# An antibody Fv against phosphoribosyl-dephospho-CoA transferase

The target was phosphoribosyl-dephospho-CoA transferase from *Desmospora activa*.

Target sequence: MPHYLLRLGKAKDLVTDVTPPEWVGESLCIAPWVVVRRAPVKNGLIPVGVRGKERKQRFAAYLPPGLVQEQISPERLAVARDWQKMRRSRFQQAIAALDVVKAIMERVSLSWGPVGSVGFELATGVPVVKPTSDLDLILRTPDEIPYETAHWLVRALEVVPVRVDVQIETAIGAVALTEYAGEGEKILLRTMNGPVLITREEL

Starting heavy chain (HC) and light chain (LC), each numbered sequentially: VH: EVQLVESGGGLVQPGGSLRLSCAASGFTFSNSIIHWVRQAPGKGLEWVAYIRPSSGRTSYADSVKGRFTISADTSKNTAYLQMNSLRAEDTAVYYCARASYGYSINFGYWGQGTLVTVSS VL: DIQMTQSPSSLSASVGDRVTITCRASQSIDDFLAWYQQKPGKAPKLLIYSADNLQSGVPSRFSGSRSGTDFTLTISSLQPEDFATYYCQQLDIDTIQWTFGQGTKVEIK

Predicted complex (target, then binder):
């Protein structure tokens, strides 16, 4: 469930290995949401990250499953289309780009959703997207994406004036779309246990 | 302030070549998409080409494929349109344009244009 | 390939009239249609984007709408400064091509 957003009851619901910096409590007071990390489950606890206001403010923690109050998937954010109702979409190109991205994704039979700063802002309402922000997306696939489809997606996404970073989420990990559509014999797979190089057949 | 300034227009004979420039300022050039749009005297608008400077990705209208080449120099914040094998029907005012803020694919910013005349 | 047929090619109208300009797509398209105004000797100006969204700074007498493959620009009460030529524009995502309609010249009488 990497990239899912989970709502806490309170900041003390988090299990931490180290004392959290002060900004962690402040961020959770503003928006009590954490992001599921790509990391091993620890003693039945969900690996999560707390997002601060600044890019450097990231804090790794764990959350007991029984204390999750609400969860939001990236795909739910794409279906809900809440960005069309937001005033900020007129001022932030990464959010405005979702209209074009949606039209592009409708040409393929893949589930998709915004993650990163855009996903966080859509879910929480906290204005974290900046004029320089990239648009980070996931694609979920039960099956192998045809090379022609991946190549077409890379070309089509070039029409938006922001950088669009796409990760393909598979049963065994994540792969960058641009790398998948490339010609290399091996590609980088991001697993729960860190990155590994694999062949295209091993997906 | 977003600005786009075209230059390089002039009189050229059929079969000749000409290079247009679009000098850009007031925005991040490398992450934008720069378009060329032309308008023949007394006629309508015709999209010609685009470039995304960061990736080098381009697309061309069928009427100019094989004859025109769009390029960009990010160090100079400038896009170029190299026009070869010019024909009388290429006579037009050439505009460069880019997307407006808030919606990325329609042209909210335009230069003032540069006239290209292809005539014997 | 998607073609945009704009009509009428010209019209004459009086100040205060309601003016309607239509752009028809040759096949079903997304809402990536825009309307531009161009005055003589000037670069075009974006009025409407995404079929029905008014660009910032454009007077509220301008509006856009869609019915099937027909896109419409309406000026609810024509003003003297609205003398211009109007163009629709469409993006074909499948081919990555921008296409303008042929234009509609609006003359004030």
């Amino acid at each position: 469930m990497p990239h899912y957003l989970l709502r806490l009851g309170k900041a003390k619901d988090l299990v931490t290995d180290v004392t959290p910096p002060e900004w962690v409590g402040e961020s959770l007071c503003i928006a009590p949401w954490v992001v599921v990390r790509r990391a091993p489950v620890k003693n039945g606890l969900i690996p999560v990250g707390v997002r601060g206001k600044e890019r450097k403010q990231r804090f790794a923690a764990y959350l007991p499953p029984g204390l999750v109050q609400e969860q939001i998937s990236p795909e739910r954010l794409a279906v809900a289309r809440d960005w069309q109702k937001m005033r900020r979409s007129r001022f932030q190109q990464a959010i405005a780009a979702l209209d074009v991205v949606k039209a592009i994704m409708e040409r393929v039979s893949l589930s998709w959703g915004p993650v990163g700063s855009v996903g966080f802002e859509l879910a929480t309402g906290v204005p974290v997207v900046k004029p320089t922000s990239d648009l980070d997306l996931i694609l979920r696939t039960p099956d192998e994406i045809p090379y022609e489809t991946a190549h077409w997606l890379v070309r089509a996404l070039e029409v938006v004036p922001v950088r669009v970073d796409v990760q393909i989420e598979t049963a065994i990990g994540a792969v960058a779309l641009t790398e998948y559509a490339g010609e290399g014999e091996k590609i980088l797979l991001r697993t729960m246990n860190g990155p590994v190089l694999i062949t295209r057949e091993e997906l | 302030e977003v600005q786009l300034v075209e230059s390089g227009g002039g009189l050229v004979q059929p079969g000749g070549s000409l290079r247009l420039s679009c000098a850009a300022s007031g925005f991040t050039f490398s992450n934008s998409i720069i378009h060329w749009v032309r308008q023949a005297p007394g006629k309508g608008l015709e999209w010609v080409a685009y470039i995304r400077p960061s990736s080098g990705r381009t697309s061309y209208a069928d009427s100019v494929k094989g004859r025109f080449t769009i390029s960009a120099d990010t160090s100079k914040n400038t896009a170029y349109l190299q026009m070869n094998s010019l024909r009388a029907e290429d006579t037009a005012v050439y505009y460069c344009a880019r997307a407006s803020y808030g919606y990325s694919i329609n042209f909210g910013y335009w230069g003032q244009g540069t006239l290209v005349t292809v005539s014997s | 390939d998607i073609q945009m047929t704009q009509s009428p090619s010209s019209l004459s109208a009086s100040v205060g009239d309601r003016v309607t300009i239509t752009c028809r797509a040759s096949q079903s398209i997304d809402d990536f249609l825009a309307w531009y105004q161009q005055k003589p000797g000037k670069a075009p100006k974006l009025l409407i984007y995404s079929a029905d969204n008014l660009q910032s700074g454009v007077p509220s007498r301008f509006s856009g709408s869609r019915s099937g493959t027909d896109f419409t620009l309406t000026i609810s009460s024509l003003q003297p400064e609205d003398f211009a030529t109007y163009y629709c524009q469409q993006l074909d995502i499948d081919t990555i091509q921008w296409t303008f309609g042929q234009g509609t010249k609006v003359e004030i009488k």

None of these binders was made or assayed, so every structure and binding effect is a prediction.

## The HC loops and the target around V100 and E158

Trial 1 mutated R to L at HC position 57, in CDR-H2, and the variant ranked lower than the starting design, which remained the parent. The arginine had rested against target E158, whereas the leucine variant could not be placed reliably. A long, positive side chain probably suited this acidic neighbor better.

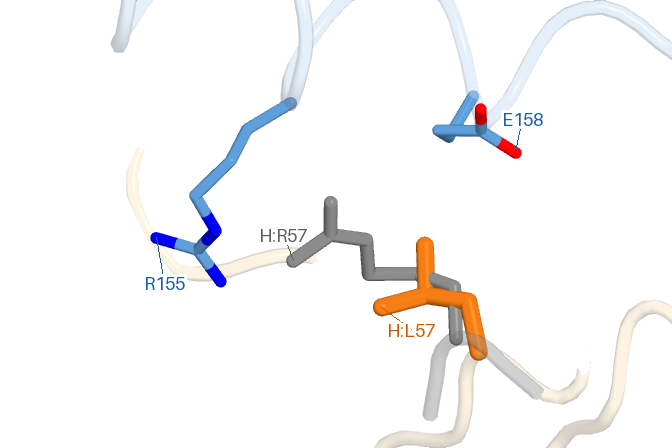
HC R to L at position 57 near target R155 and E158, with the old side chain gray, the new one orange and target residues blue. The close-ups each come from a single predicted structure, whose polar contacts are dashed; only those that persist from model to model count as bonds in the text.

In trial 2, I to F at HC position 105, in CDR-H3, reduced predicted binding and was dropped. The isoleucine had packed against target V100. Phenylalanine is also hydrophobic, but its ring may have been too bulky, although the modelled complex was too uncertain to show this.

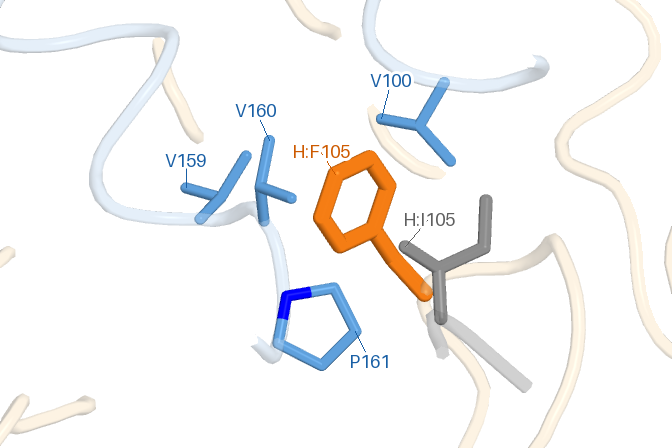
HC I to F at position 105, with target V100, V159, V160 and P161.

Trial 3 changed Y to L at HC position 103, also in CDR-H3. It underperformed in silico, so the tyrosine stayed. That residue had only grazed target A96, D99 and V100, and the variant had no dependable binding geometry, leaving the cause unclear.

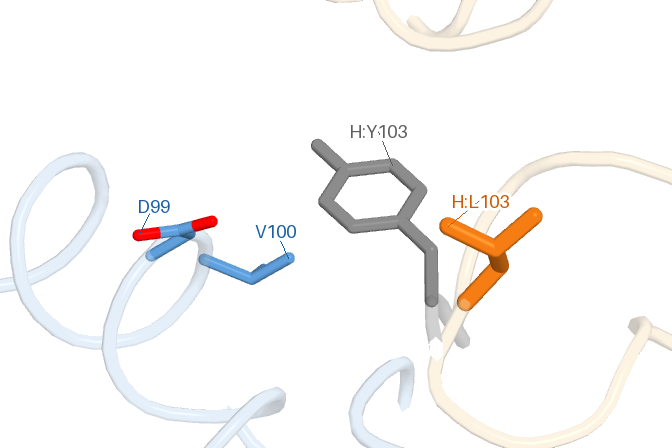
HC Y to L at position 103, with target D99 and V100.

With S to G at HC position 100, trial 4 ranked higher and became the parent. The serine had made no consistent contact, and the glycine merely brushed target Q93. Any benefit was probably indirect, since glycine allows backbone angles that could have helped CDR-H3 settle against the target.

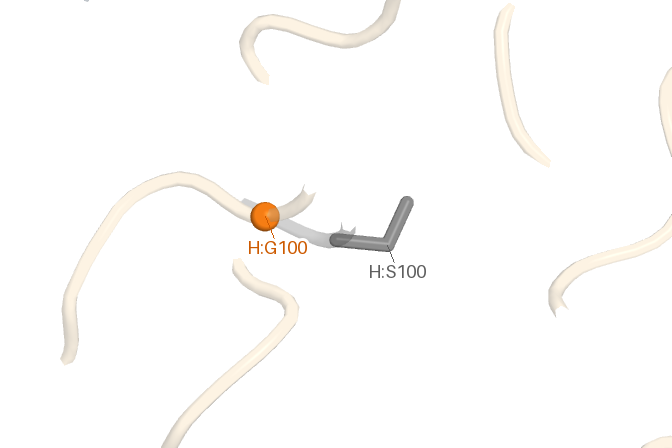
HC S to G at position 100, with no target residue near enough to be drawn.

Trial 5 combined two HC mutations, R to S at position 52 and S to F at position 104. Predicted affinity fell sharply, and neither was kept. HC R52, in CDR-H2, had packed against target E158, formed a salt bridge with it and hydrogen bonded to the backbone of E158 and V160. HC S104 had lain lightly against target P161. Serine lacks arginine's reach and charge, and phenylalanine may have crowded CDR-H3, but the variant had no reliable pose and the two effects could not be separated.

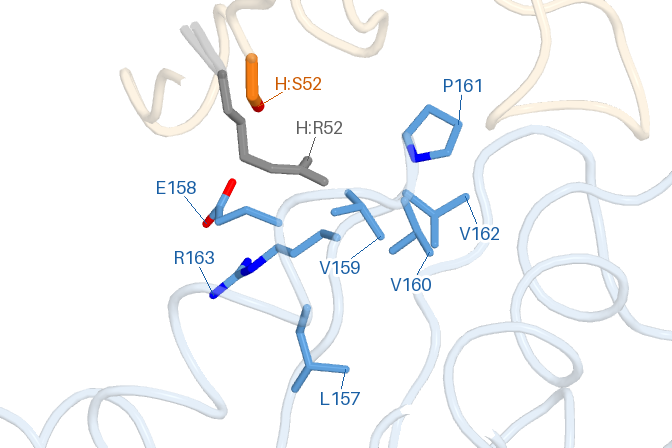
HC R to S at position 52, with the target stretch from L157 to R163.

Trial 6 paired Y to I at HC position 103 with L to F at LC position 54, in CDR-L2. Predicted binding was essentially unchanged, and the parent was retained. The old residues' faint contacts, with target A96 and R90 respectively, disappeared, while HC I33 gained packing against target V160. Both positions seemed peripheral. The contacts did not explain why isoleucine was tolerated in this pair when leucine had fared poorly in an earlier parent.

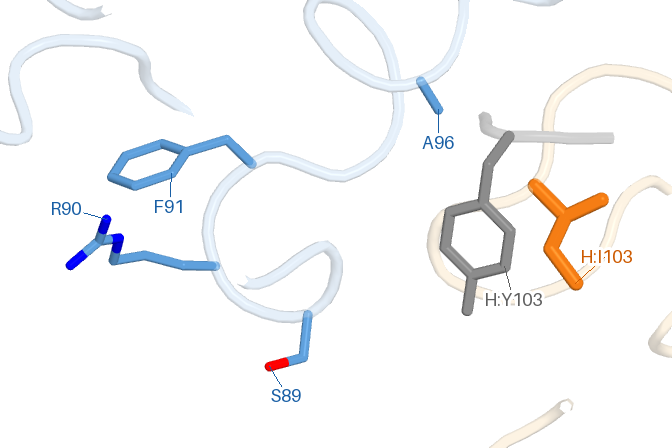
HC Y to I at position 103, with target S89, R90, F91 and A96.

## The LC loops and the target helices

In trial 7, D to T at LC position 94, in CDR-L3, improved predicted binding and was carried forward. The aspartate had formed a salt bridge with target R107. The threonine hydrogen bonded to that arginine instead, and its backbone made a hydrogen bond to target W152. Elsewhere, HC I33 gained packing on target V160 and LC I96 lost it on V159. A neutral hydroxyl is easier to bury than a carboxylate, which may have offset the loss of the charge pair.

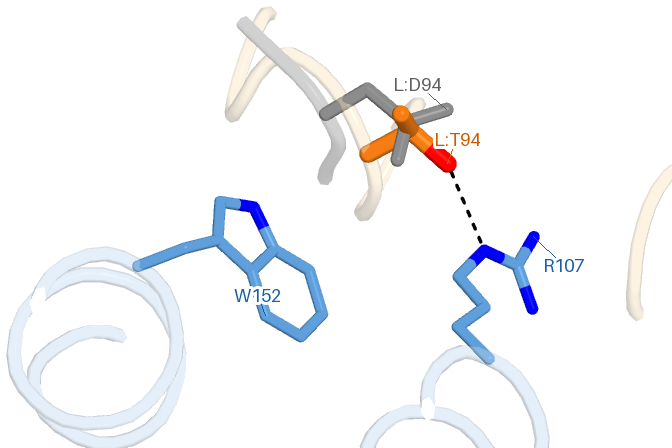
LC D to T at position 94, with target R107 and W152.

Trial 8 introduced G to T at HC position 102 and F to L at LC position 32. The pair outperformed the parent in silico and replaced it. In CDR-H3, the glycine had skimmed target R90 and A96, whereas the threonine offered a side chain that packed against F91. In CDR-L1, the phenylalanine had covered target D99, V100 and A103, while the smaller leucine packed only on D99.

Other residues adjusted too. LC I93 reached target A103, LC D30 switched its salt bridge from target R107 to K102, and HC R52 gained a hydrogen bond to the backbone of target P161. The Fv may have seated more snugly, but neither mutation could be credited alone.

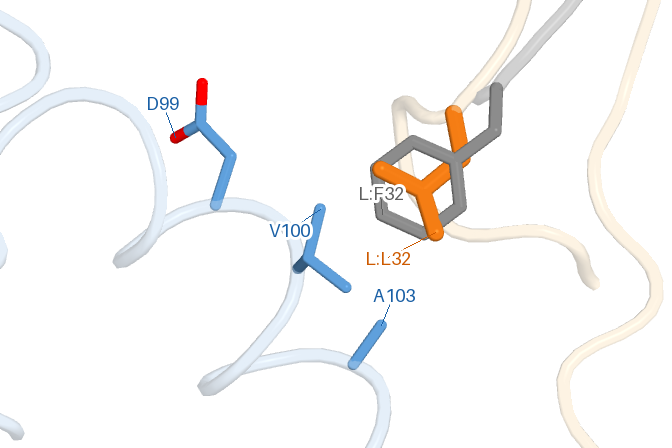
LC F to L at position 32, with target D99, V100 and A103.

After I to N at LC position 96 in trial 9, predicted affinity fell, and the isoleucine was kept. In the parent, this CDR-L3 residue packed against target A156 and V159. The asparagine still met V159 and hydrogen bonded to the backbone of target R155, but lost A156.

HC R52 gained a salt bridge with target E158, and the backbones of HC G100 and Y101 formed hydrogen bonds to target Q93. However, HC Y101 stopped packing on Q93, and hydrogen bonds were lost from HC R52 to target V162 and from LC T94 to target R107. The new polar contacts apparently did not repay these losses and the cost of placing an amide on a nonpolar patch.

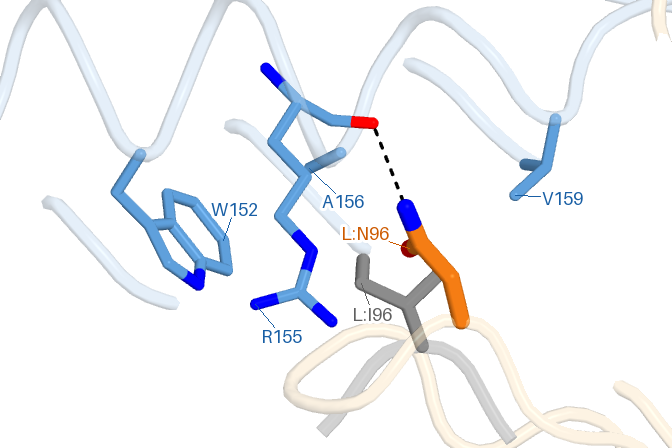
LC I to N at position 96, with target W152, R155, A156 and V159.

## CDR-H3 and the surfaces around target Q93 and P161

Trial 10, Y to E at HC position 101, was predicted to bind better and became the parent. The tyrosine had packed against target Q93, while the glutamate made only glancing contact with F91, Q92, Q93 and A96. No salt bridge appeared, and the contacts did not account for the gain.

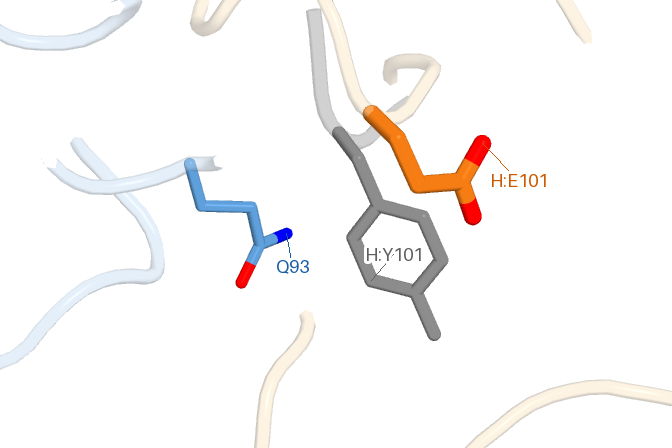
HC Y to E at position 101, with target Q93.

Trial 11 changed A to V at HC position 99 and ranked about level with the parent, so it was not adopted. The alanine had no stable contact with the target. The valine reached target P161, but LC N53 lost its packing against target R88, and the two changes may have cancelled.

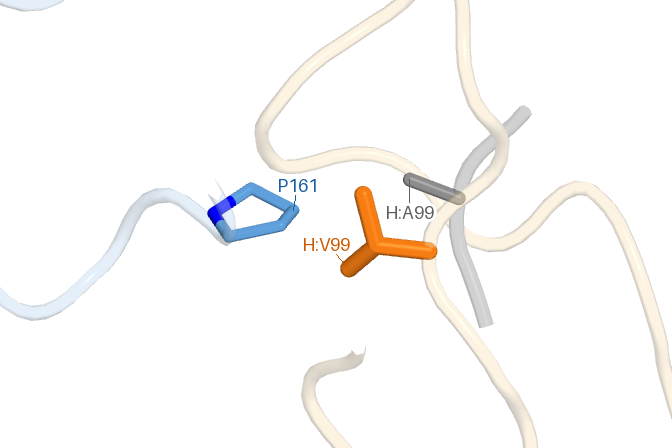
HC A to V at position 99, with target P161.

In trial 12, S to K at HC position 104 accompanied I to V at LC position 93. Predicted binding was greatly reduced, and both were discarded. In this parent, the serine hydrogen bonded to the backbone of target A97 and packed against V160, whereas the lysine only brushed P161. The shorter valine in CDR-L3 kept target I104 and R107 but exchanged W152 for A103. HC I105 gained target V160, while HC R52 lost its bond to the P161 backbone and LC N53 left R88. This trial alone could not apportion the effect.

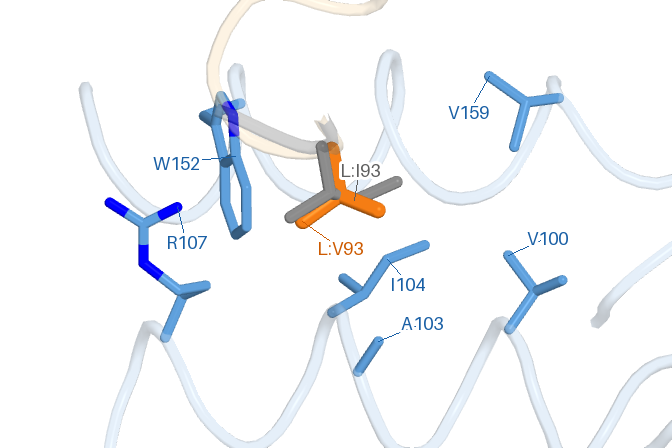
LC I to V at position 93, with target V100, A103, I104, R107, W152 and V159.

Trial 13 made S to K at HC position 104 by itself. It ranked far lower, and the parent stood. The lysine packed against target A96, giving up the serine's contacts with A97 and V160. LC N53 traded packing on target R88 for a hydrogen bond to R90, and HC R52 gained packing on P161.

The lysine was thus enough to produce a large predicted loss, leaving the effect of LC V93 unresolved. HC position 104 probably occupied a tight space suited to a small hydroxyl side chain, which would also fit the result with phenylalanine in trial 5.

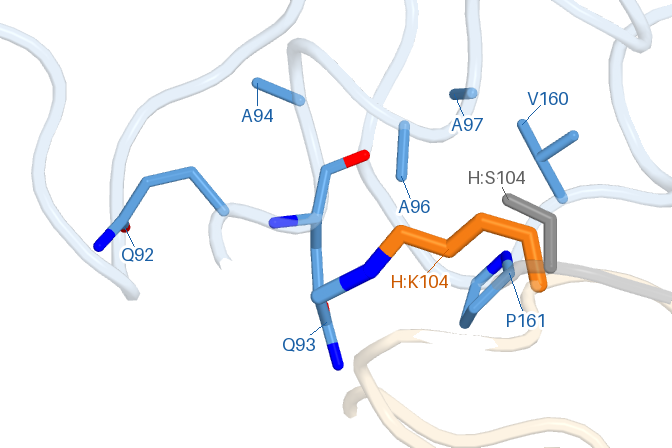
HC S to K at position 104, with target Q92, Q93, A94, A96, A97, V160 and P161.

## CDR-H2 and the target backbone from V160 to V162

With R to N at HC position 52, trial 14 was predicted to bind much worse and was not kept. The arginine had packed against target E158 and hydrogen bonded to the backbone of the loop residues V160, P161 and V162. The asparagine lay only loosely against E158, V160 and P161. HC I33 also lost target V159, and LC N53 lost R88. Like serine, asparagine was probably too short to replace a guanidinium group that could reach several backbone carbonyls at once.

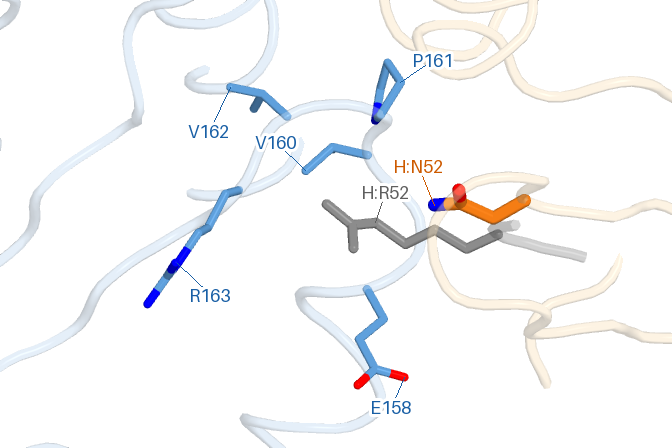
HC R to N at position 52, with target E158, V160, P161, V162 and R163.

## What the target wants from a binder

The best design came from trial 10 and ranked far higher than the start, with a confidently predicted interface. It carried HC G100, E101 and T102 together with LC L32 and T94.

Final sequences: VH: EVQLVESGGGLVQPGGSLRLSCAASGFTFSNSIIHWVRQAPGKGLEWVAYIRPSSGRTSYADSVKGRFTISADTSKNTAYLQMNSLRAEDTAVYYCARAGETYSINFGYWGQGTLVTVSS VL: DIQMTQSPSSLSASVGDRVTITCRASQSIDDLLAWYQQKPGKAPKLLIYSADNLQSGVPSRFSGSRSGTDFTLTISSLQPEDFATYYCQQLDITTIQWTFGQGTKVEIK

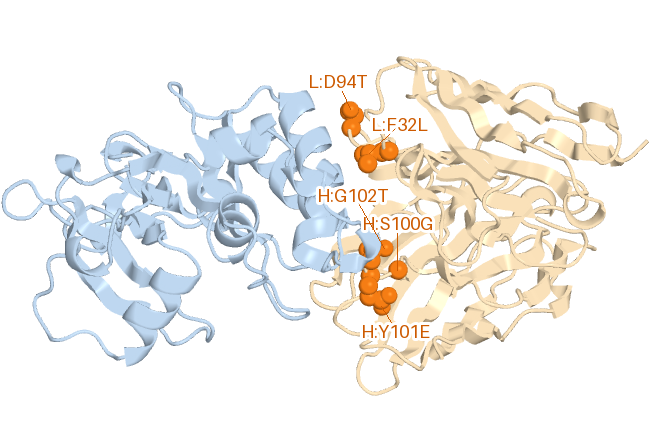
The whole final complex, with the target pale blue, the binder pale orange and side chains that differ from the start shown as orange spheres.

The predictions favored arginine at HC position 52, to engage the target backbone from V160 to V162, and at HC position 57, which formed a salt bridge with target E158 in the final model. They also favored a small hydrogen bond donor at HC position 104, facing target A97, and threonine over aspartate at LC position 94, beside target R107 and W152.

The nonpolar surfaces suited aliphatic side chains, with HC I105 on target V100 and LC I96 on A156 and V159. HC I33, Y50 and LC W98 also covered target V159, though they were never varied. Glycine at HC position 100 and glutamate at 101 were preferred without strong contacts, while HC T102 and LC L32 were supported only as a pair.

The changes to avoid, according to the predictions, were shortening either CDR-H2 arginine, putting a long or bulky residue at HC position 104, and placing an aromatic ring at HC position 105 or a polar amide at LC position 96.